# Designing a nanobody against a Hirschia protein

The target is a regulator of ribonuclease activity B domain-containing protein from Hirschia.

Target sequence: MFNYPDDFDGEMLGHIRDDGSDMDQPMVIDFAIDAHPENIAEKVAAACKTQLATKGYQVEIIEPDPEDPEDDRWSVYCSIHMIPVYEEIVQIQQELHAIAEPLGGAADGWGTYGNAPENN

Starting nanobody, numbered sequentially along the chain: QVQLQESGGGLVQAGDSLRLSCAASGRTFRITAMGWFRQAPGKEREFVAGIRRRVDTTHYADFVKGRFTISRDNVKNTVYLQMNSLKPEDTAVYYCAALVFYRDGGKRIFENYWGQGTQVTVSS

The predicted pose of the binder on its target:
Amino acid sequence: MFNYPDDFDGEMLGHIRDDGSDMDQPMVIDFAIDAHPENIAEKVAAACKTQLATKGYQVEIIEPDPEDPEDDRWSVYCSIHMIPVYEEIVQIQQELHAIAEPLGGAADGWGTYGNAPENN
Amino acid sequence: QVQLQESGGGLVQAGDSLRLSCAASGRTFRITAMGWFRQAPGKEREFVAGIRRRVDTTHYADFVKGRFTISRDNVKNTVYLQMNSLKPEDTAVYYCAALVFYRDGGKRIFENYWGQGTQVTVSS
């Protein structure tokens, strides 16, 4: 059984494990970057594509949700199929923040639908 | 909130094809990815295939070996799983999943949503 640190990333990993995912197997993970407005998102996405090109990331720009007045910011998502190792997830967020911060963006969390959904 | 409705399961013979569908409704703008999972009797659930909502990137489990294809129709907010050359070991309940994001109190939250599953049974 995996034991995770008592922080945001550890709590997320604990919930994914407790929902039934196999933490020794890969899953699709989305890493979000706040990158507003559009021209900042374009710069951050280009930097991510260049600096992460050989690591298997898919980089996407996500426009604000036109139906949600509280979701009025542009984002960049970097997604990857990876084994969800705590230290790697922390390191990826730090790397994305280092890419984004000089350009006006900031790392903004992560999520996954796992790899083994609850049967009930 | 996102709701997922699967369809297309059934009983077929080995070598046949089936196409599963999963229609998403509700706040579908917030979906970043959709995928298929399956669970056979007495086995653990396993990933089958996934697709990004906004780009054509797909992922497949190794056991698929080119037999299954995931695709999407963003106008209908629907993903499909075309299953060809079906084998008895493909017998399982197939589940659709969606990865969704939103903001709550200034924090970005990711959640996953699941359909109820559709049974695929492949007989010899």

All structures here were predicted, and every effect on binding was judged from those models rather than measured.

## CDR1 and CDR3

The first round paired F29M with L99D, and predicted affinity fell steeply from that of the starting design, our initial reference. The binder's F29, in CDR1, had rested on the target's E63–P66 loop, and L99, in CDR3, against target D30 and G111–Y113. The variant had no reliable pose, but placing an aspartate beside D30 plausibly caused repulsion.

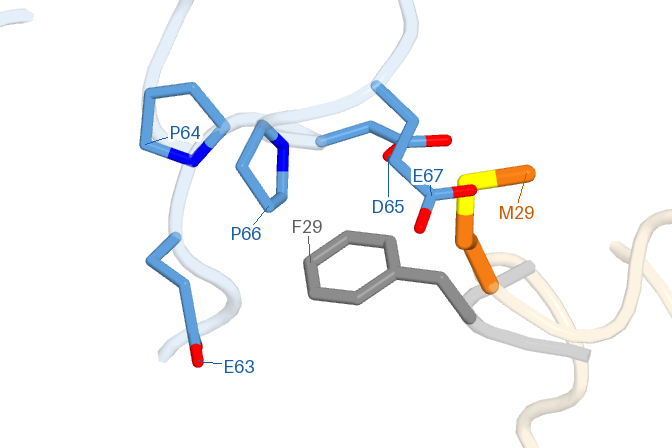
F29M overlaid on the earlier pose near target E63–E67, with the old side chain gray, the new one orange and target residues blue. Only one of the repeated predictions is pictured each time, with dashes for its possible hydrogen bonds; the text counts only contacts that most of the models share.

A33F, R108I and F110L came next and were computed to be strongly unfavorable. The binder's A33 had grazed target Y113, R108 had bonded with target S75, Y77 and D108, and F110 had lain on target W110 and G111. The new pose was uncertain, though isoleucine could not have supplied the arginine's polar bonds.

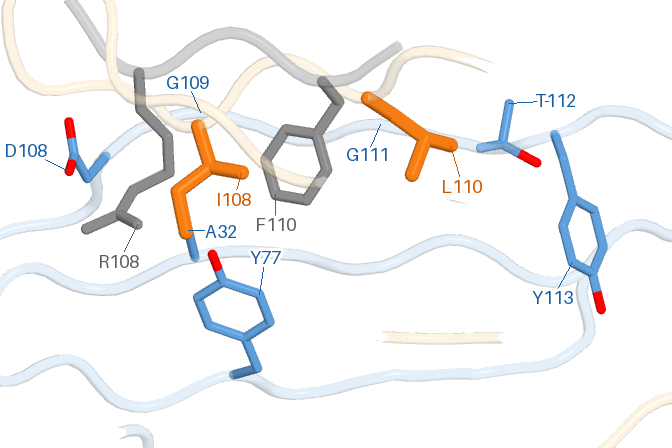
R108I and F110L overlaid on the earlier pose near target A32, Y77, D108 and G111.

Round three, R27Y with F101Y and R103P, was predicted to diminish binding greatly. The binder's F101 had touched target Y77, while R27 had formed a salt bridge to target D65, and R103 to D34 and D108. No dependable pose emerged, perhaps because two positive charges had been withdrawn from an acidic surface.

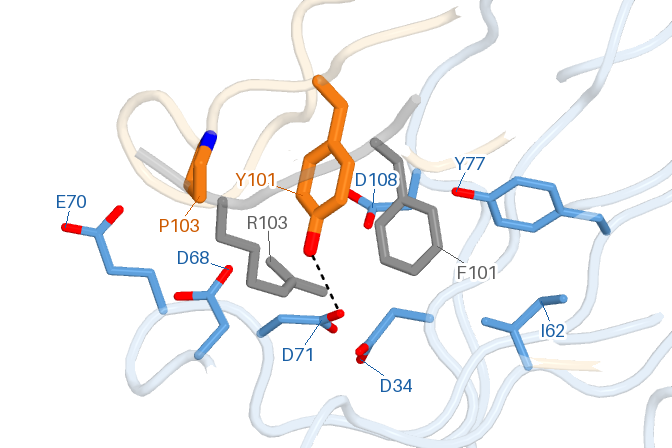
R103P and F101Y near target D34, I62, Y77 and D108.

With F29Y, R108T and N112K, predicted affinity rose. The binder's Y29 stayed on the target loop and added hydrogen bonds to the backbone of E63 and P64. T108 gave up the arginine's salt bridge but hydrogen-bonded to target D108. K112 kept the asparagine's contact with target Y113 and gained a salt bridge to D19. Any of these could have contributed, and all three entered the reference.

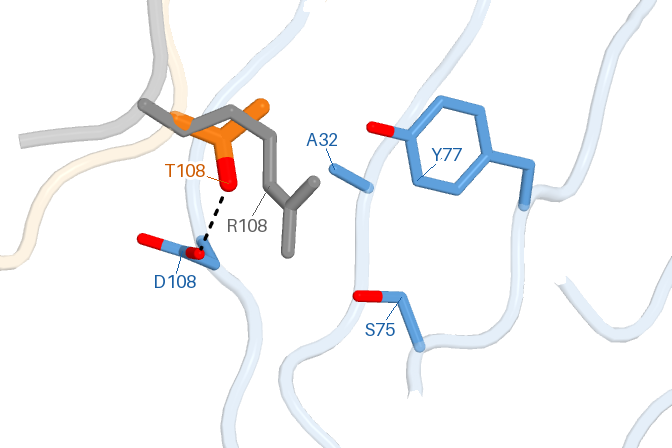
R108T near target A32, S75, Y77 and D108.

## CDR2 and its neighbors

The variant carrying T32Q, V55A and T58E was predicted to bind far more weakly. The binder's T32 had hydrogen-bonded to target D30; in CDR2, V55 had leaned on target Q58 and E60, while T58 had no lasting partner. With no trustworthy pose, the cause remained open.

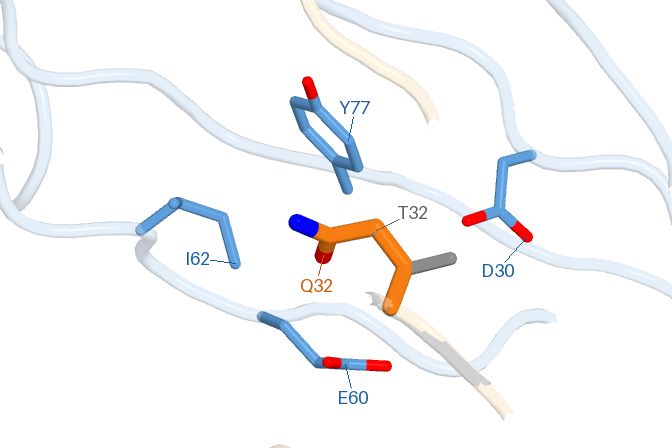
T32Q overlaid on the earlier pose near target D30, E60 and Y77.

Y29I, R52K and K112L were expected to hurt badly. Isoleucine lacked the hydroxyl of binder Y29, and leucine could not keep the salt bridge to target D19. Lysine preserved the charge of binder R52, which had engaged target D30, E60 and S79, but offered fewer hydrogen-bond donors. These losses are inferred, since the variant could not be placed reliably.

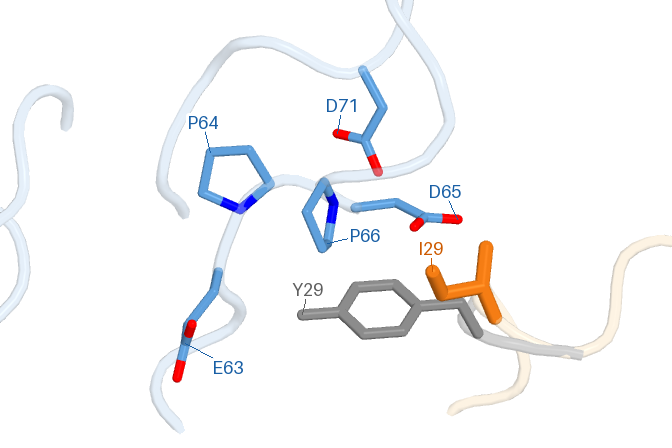
Y29I overlaid on the earlier pose near target E63–P66.

## The edges of CDR2 and CDR3

Round seven combined T58E, F101G and I109V and was predicted to boost binding. Binder positions 58 and 109 had no persistent contacts before or after. G101 surrendered the phenylalanine's packing on target I62 and Y77, while nearby binder R103 settled against target R73 and T108 made a backbone-to-backbone bond with target D108. Glycine may have let CDR3 seat itself better. This became the reference.

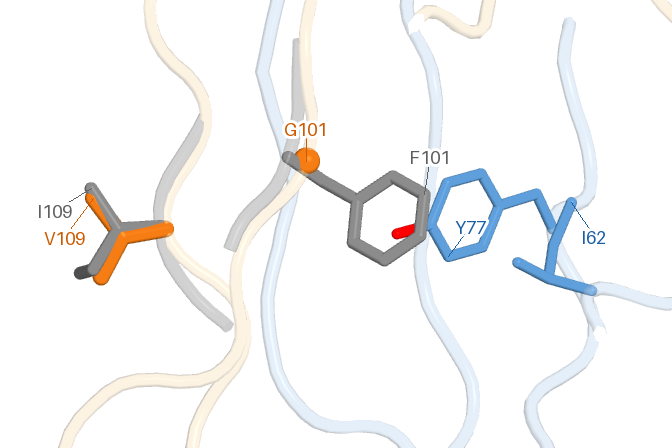
F101G and I109V near target I62 and Y77.

Predicted affinity fell with D56G, Y102L and D104M. None of these binder positions held on to the target in either design, and the bond from binder Y29 to target E63 merely moved off the backbone. The contacts did not explain the decline.

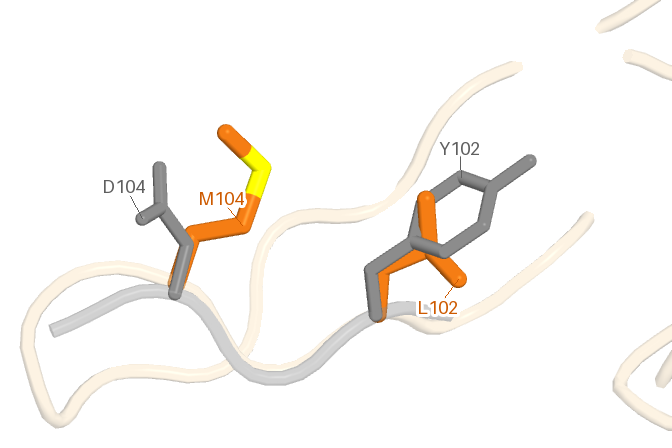
Y102L and D104M, with no target residue close enough to draw.

## The target's central strands

A33R, R54Y and F110T were computed to be highly unfavorable. The binder's A33 had sat by target Y113, R54 against I62, and F110 across D30, A32, Y77, W110 and G111. No convincing pose formed. Threonine was probably too small to cover that patch, and arginine may have crowded the alanine's spot.

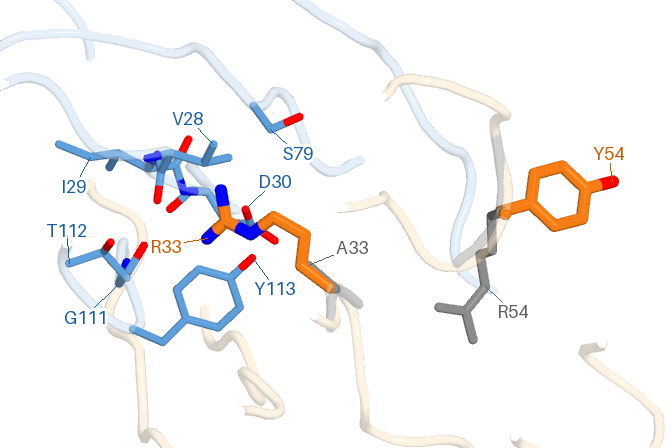
R54Y and A33R overlaid on the earlier pose near target V28, D30 and Y113.

Round ten brought R52K, H59I and T108I, and predicted affinity dropped sharply. The binder's K52 retained the salt bridges to target D30 and E60, and I59 touched target V28 and H81 as histidine had. I108, however, lost both hydrogen bonds to target D108 and the contact with Y77. That made the missing threonine hydroxyl a likely factor.

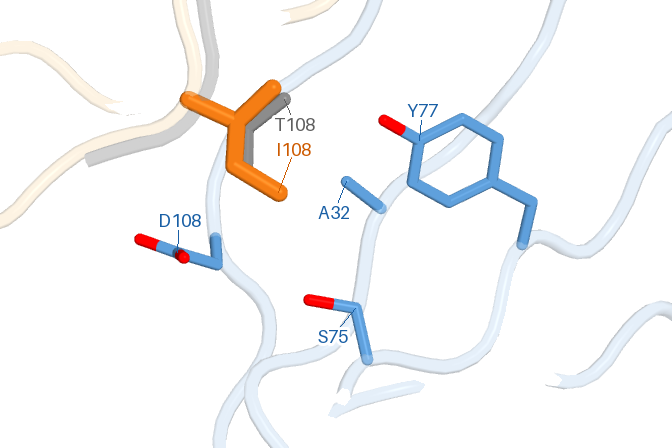
T108I near target A32, S75, Y77 and D108.

Three CDR1 swaps, R30L, T32W and M34W, were predicted to weaken binding severely. The nanobody adopted a different pose. Its L30 lay on target Y113, abandoning the arginine's bonds to D71 and Y77. W32 traded a hydrogen bond to target D30 for broad packing, and W34 lost a backbone bond to target Y113. Added bulk apparently could not replace those polar anchors.

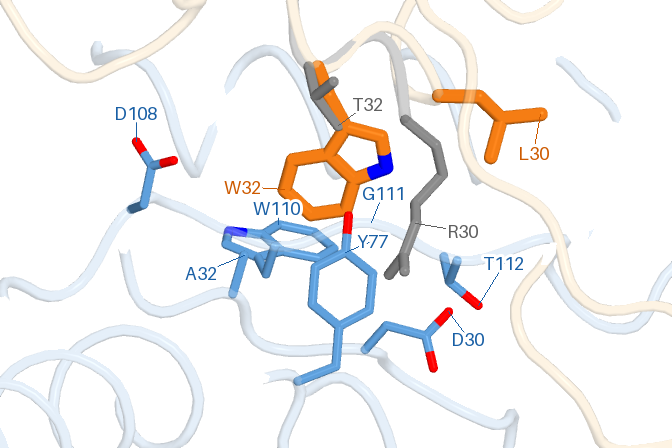
T32W and R30L near target D30, Y77 and W110, with the old binder overlaid on the new pose.

Y29F, T32A and F110L were expected to hurt considerably. The binder's F29 still covered the target loop but had no hydroxyl to bond with its backbone. A32 lost the hydrogen bond to target D30, and L110 no longer reached target A32. Several small losses may have added up.

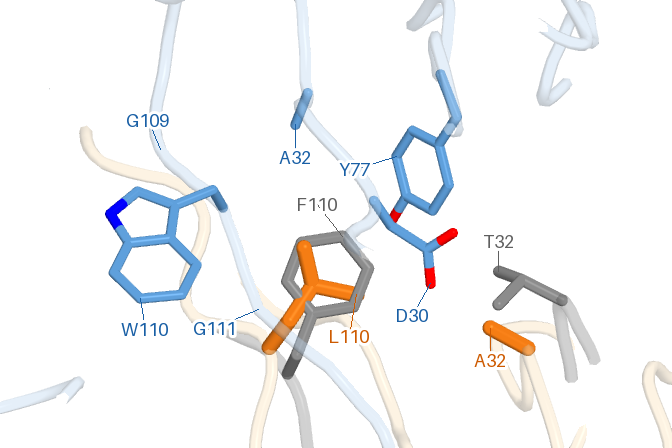
F110L and T32A near target D30, A32, Y77 and W110.

T32Q with R53L left predicted affinity essentially unchanged, so the reference stood. The binder's longer Q32 hydrogen-bonded to target E60 instead of D30, and position 53 stayed unengaged. Binder G35 and W36 gained backbone bonds to target Y113 while F37 lost its packing on G114–A116, possibly an even trade.

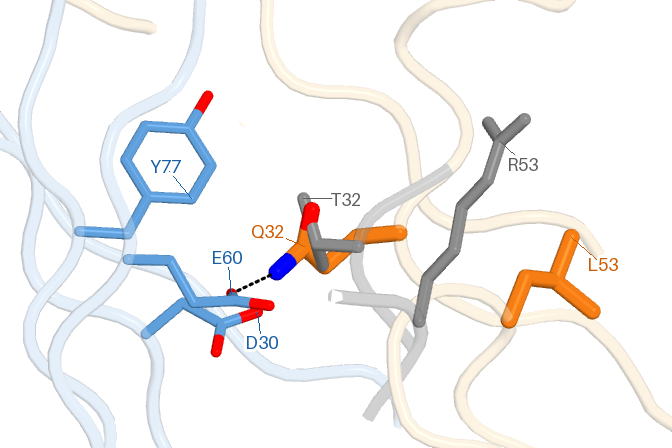
T32Q and R53L near target D30, E60 and Y77.

The combination of R52Q, T108P and F110Y was predicted to bind much more weakly. The binder's neutral Q52 lost the salt bridges to target D30 and E60, and P108 could donate no hydrogen bond to target D108. As the pose shifted, proline occupied the patch that binder F110 had covered, and Y110 moved toward target T112 and Y113, hydrogen-bonding to D30. The lost anchors probably outweighed these new contacts.

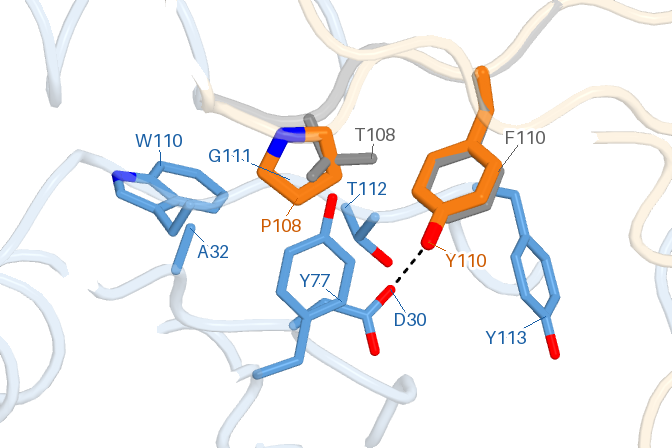
F110Y and T108P near target D30, Y77, W110 and Y113, with the old binder overlaid on the new pose.

## Around the target's D30 and E60

T32Q returned alongside T57D, and the pair was computed to be favorable. The binder's Q32 now hydrogen-bonded to both target D30 and E60, where threonine had reached only D30. D57 let go of target Q58, and binder R30 gained contacts with target I62 and the R73 backbone. Since T32Q had made no net difference beside R53L, its partner swap evidently mattered. Both swaps joined the reference.

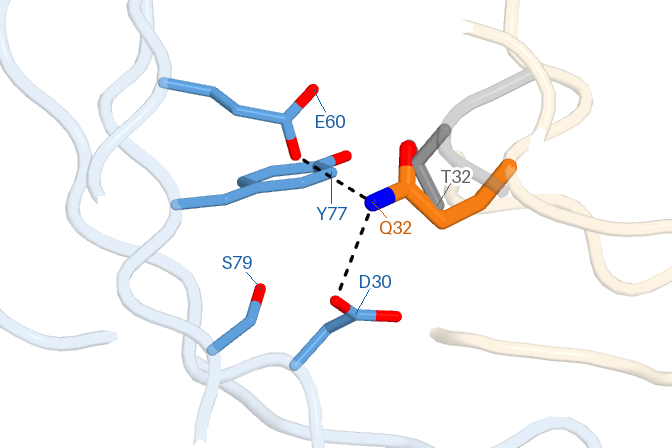
T32Q near target D30, E60, Y77 and S79.

R30Q, G50A and R54H were predicted to diminish binding drastically. The binder's R30 and R54 had formed salt bridges with target D71 and E60, respectively, and G50 had brushed target Y113. None of the replacements held a contact, the pose slid, and binder Q32 lost its bond to E60. Reduced positive charge was a likely cause.

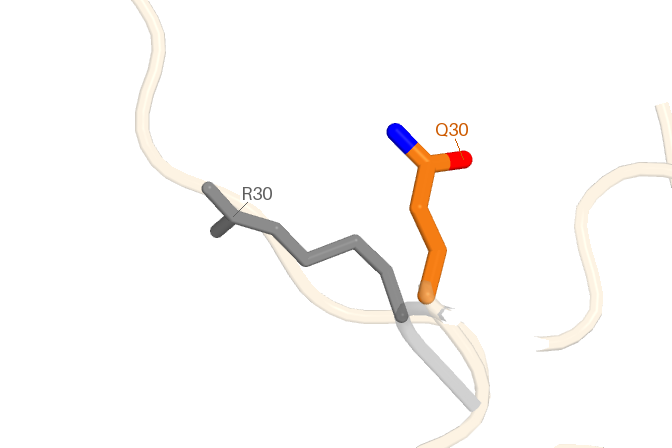
R30Q with the old binder overlaid on the new pose and no target residue close enough to draw.

For R52F, V55N and E58T, predicted affinity plunged. The binder's V55 had only skimmed target Q58, and E58 had no stable partner, but R52 had tied together target D30, E60 and S79. Although the new pose was unresolved, phenylalanine could have made none of those polar bonds.

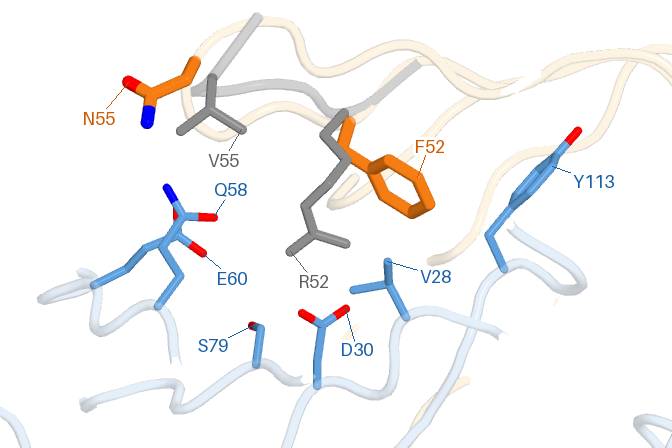
R52F and V55N overlaid on the earlier pose near target D30, Q58, E60 and S79.

R52Q with V55Q was computed to be very unfavorable. Again no credible pose appeared. Glutamine can hydrogen-bond, but it lacks the charge with which binder R52 had held target D30 and E60. A cost from replacing the lightly engaged V55 could not be excluded.

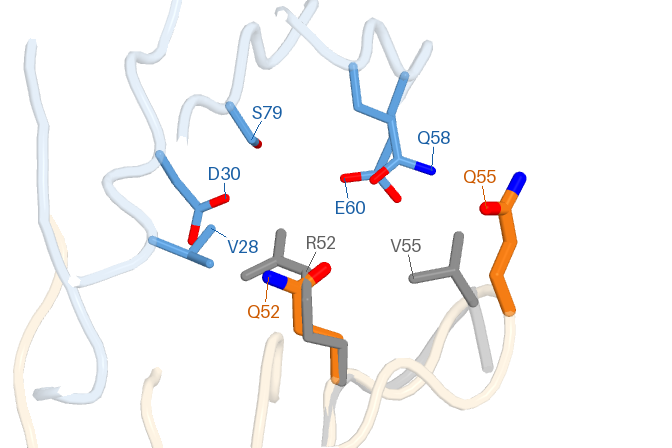
R52Q and V55Q overlaid on the earlier pose near target D30, Q58, E60 and S79.

## What this target wants

The best design came from round fifteen and carried F29Y, T32Q, T57D, T58E, F101G, R108T, I109V and N112K. Its interface was modelled with confidence, and it was predicted to bind far more tightly than the start.

Final sequence: QVQLQESGGGLVQAGDSLRLSCAASGRTYRIQAMGWFRQAPGKEREFVAGIRRRVDDEHYADFVKGRFTISRDNVKNTVYLQMNSLKPEDTAVYYCAALVGYRDGGKTVFEKYWGQGTQVTVSS

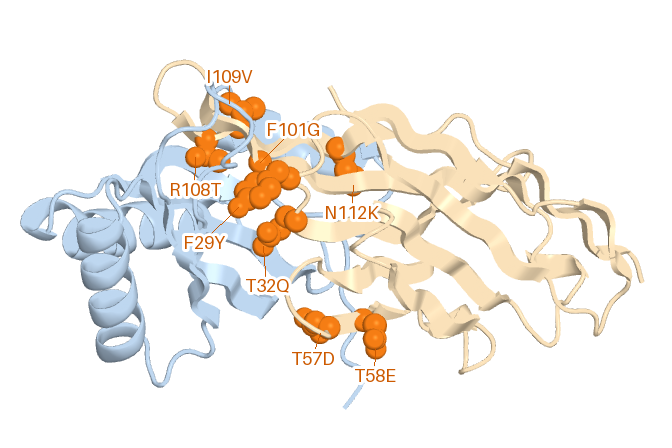
The final complex, with the target pale blue, the binder pale orange and side chains that differ from the start as orange spheres.

Because swaps came in groups, lessons about single positions are inferences. The predictions favor positive binder residues facing the target's acids: R52 at D30 and E60, R54 at E60, R30 at D71, R27 at D68, R103 at D34 and D108, and K112 at D19.

They also favor well-placed hydrogen-bond donors, with binder Q32 spanning target D30 and E60, and T108 meeting target D108. For packing, they favor binder Y29 on the target's P64–P66 loop, F110 across target A32, Y77 and W110, and A33, F37 and L99 around target Y113. Binder position 101 needed no large side chain.

The models argue against stripping those positive charges, putting an acid at binder position 99, enlarging A33, shrinking F110 or making position 108 nonpolar. Every variant that replaced binder R52 or V55 was predicted to bind far more weakly, so both are best kept.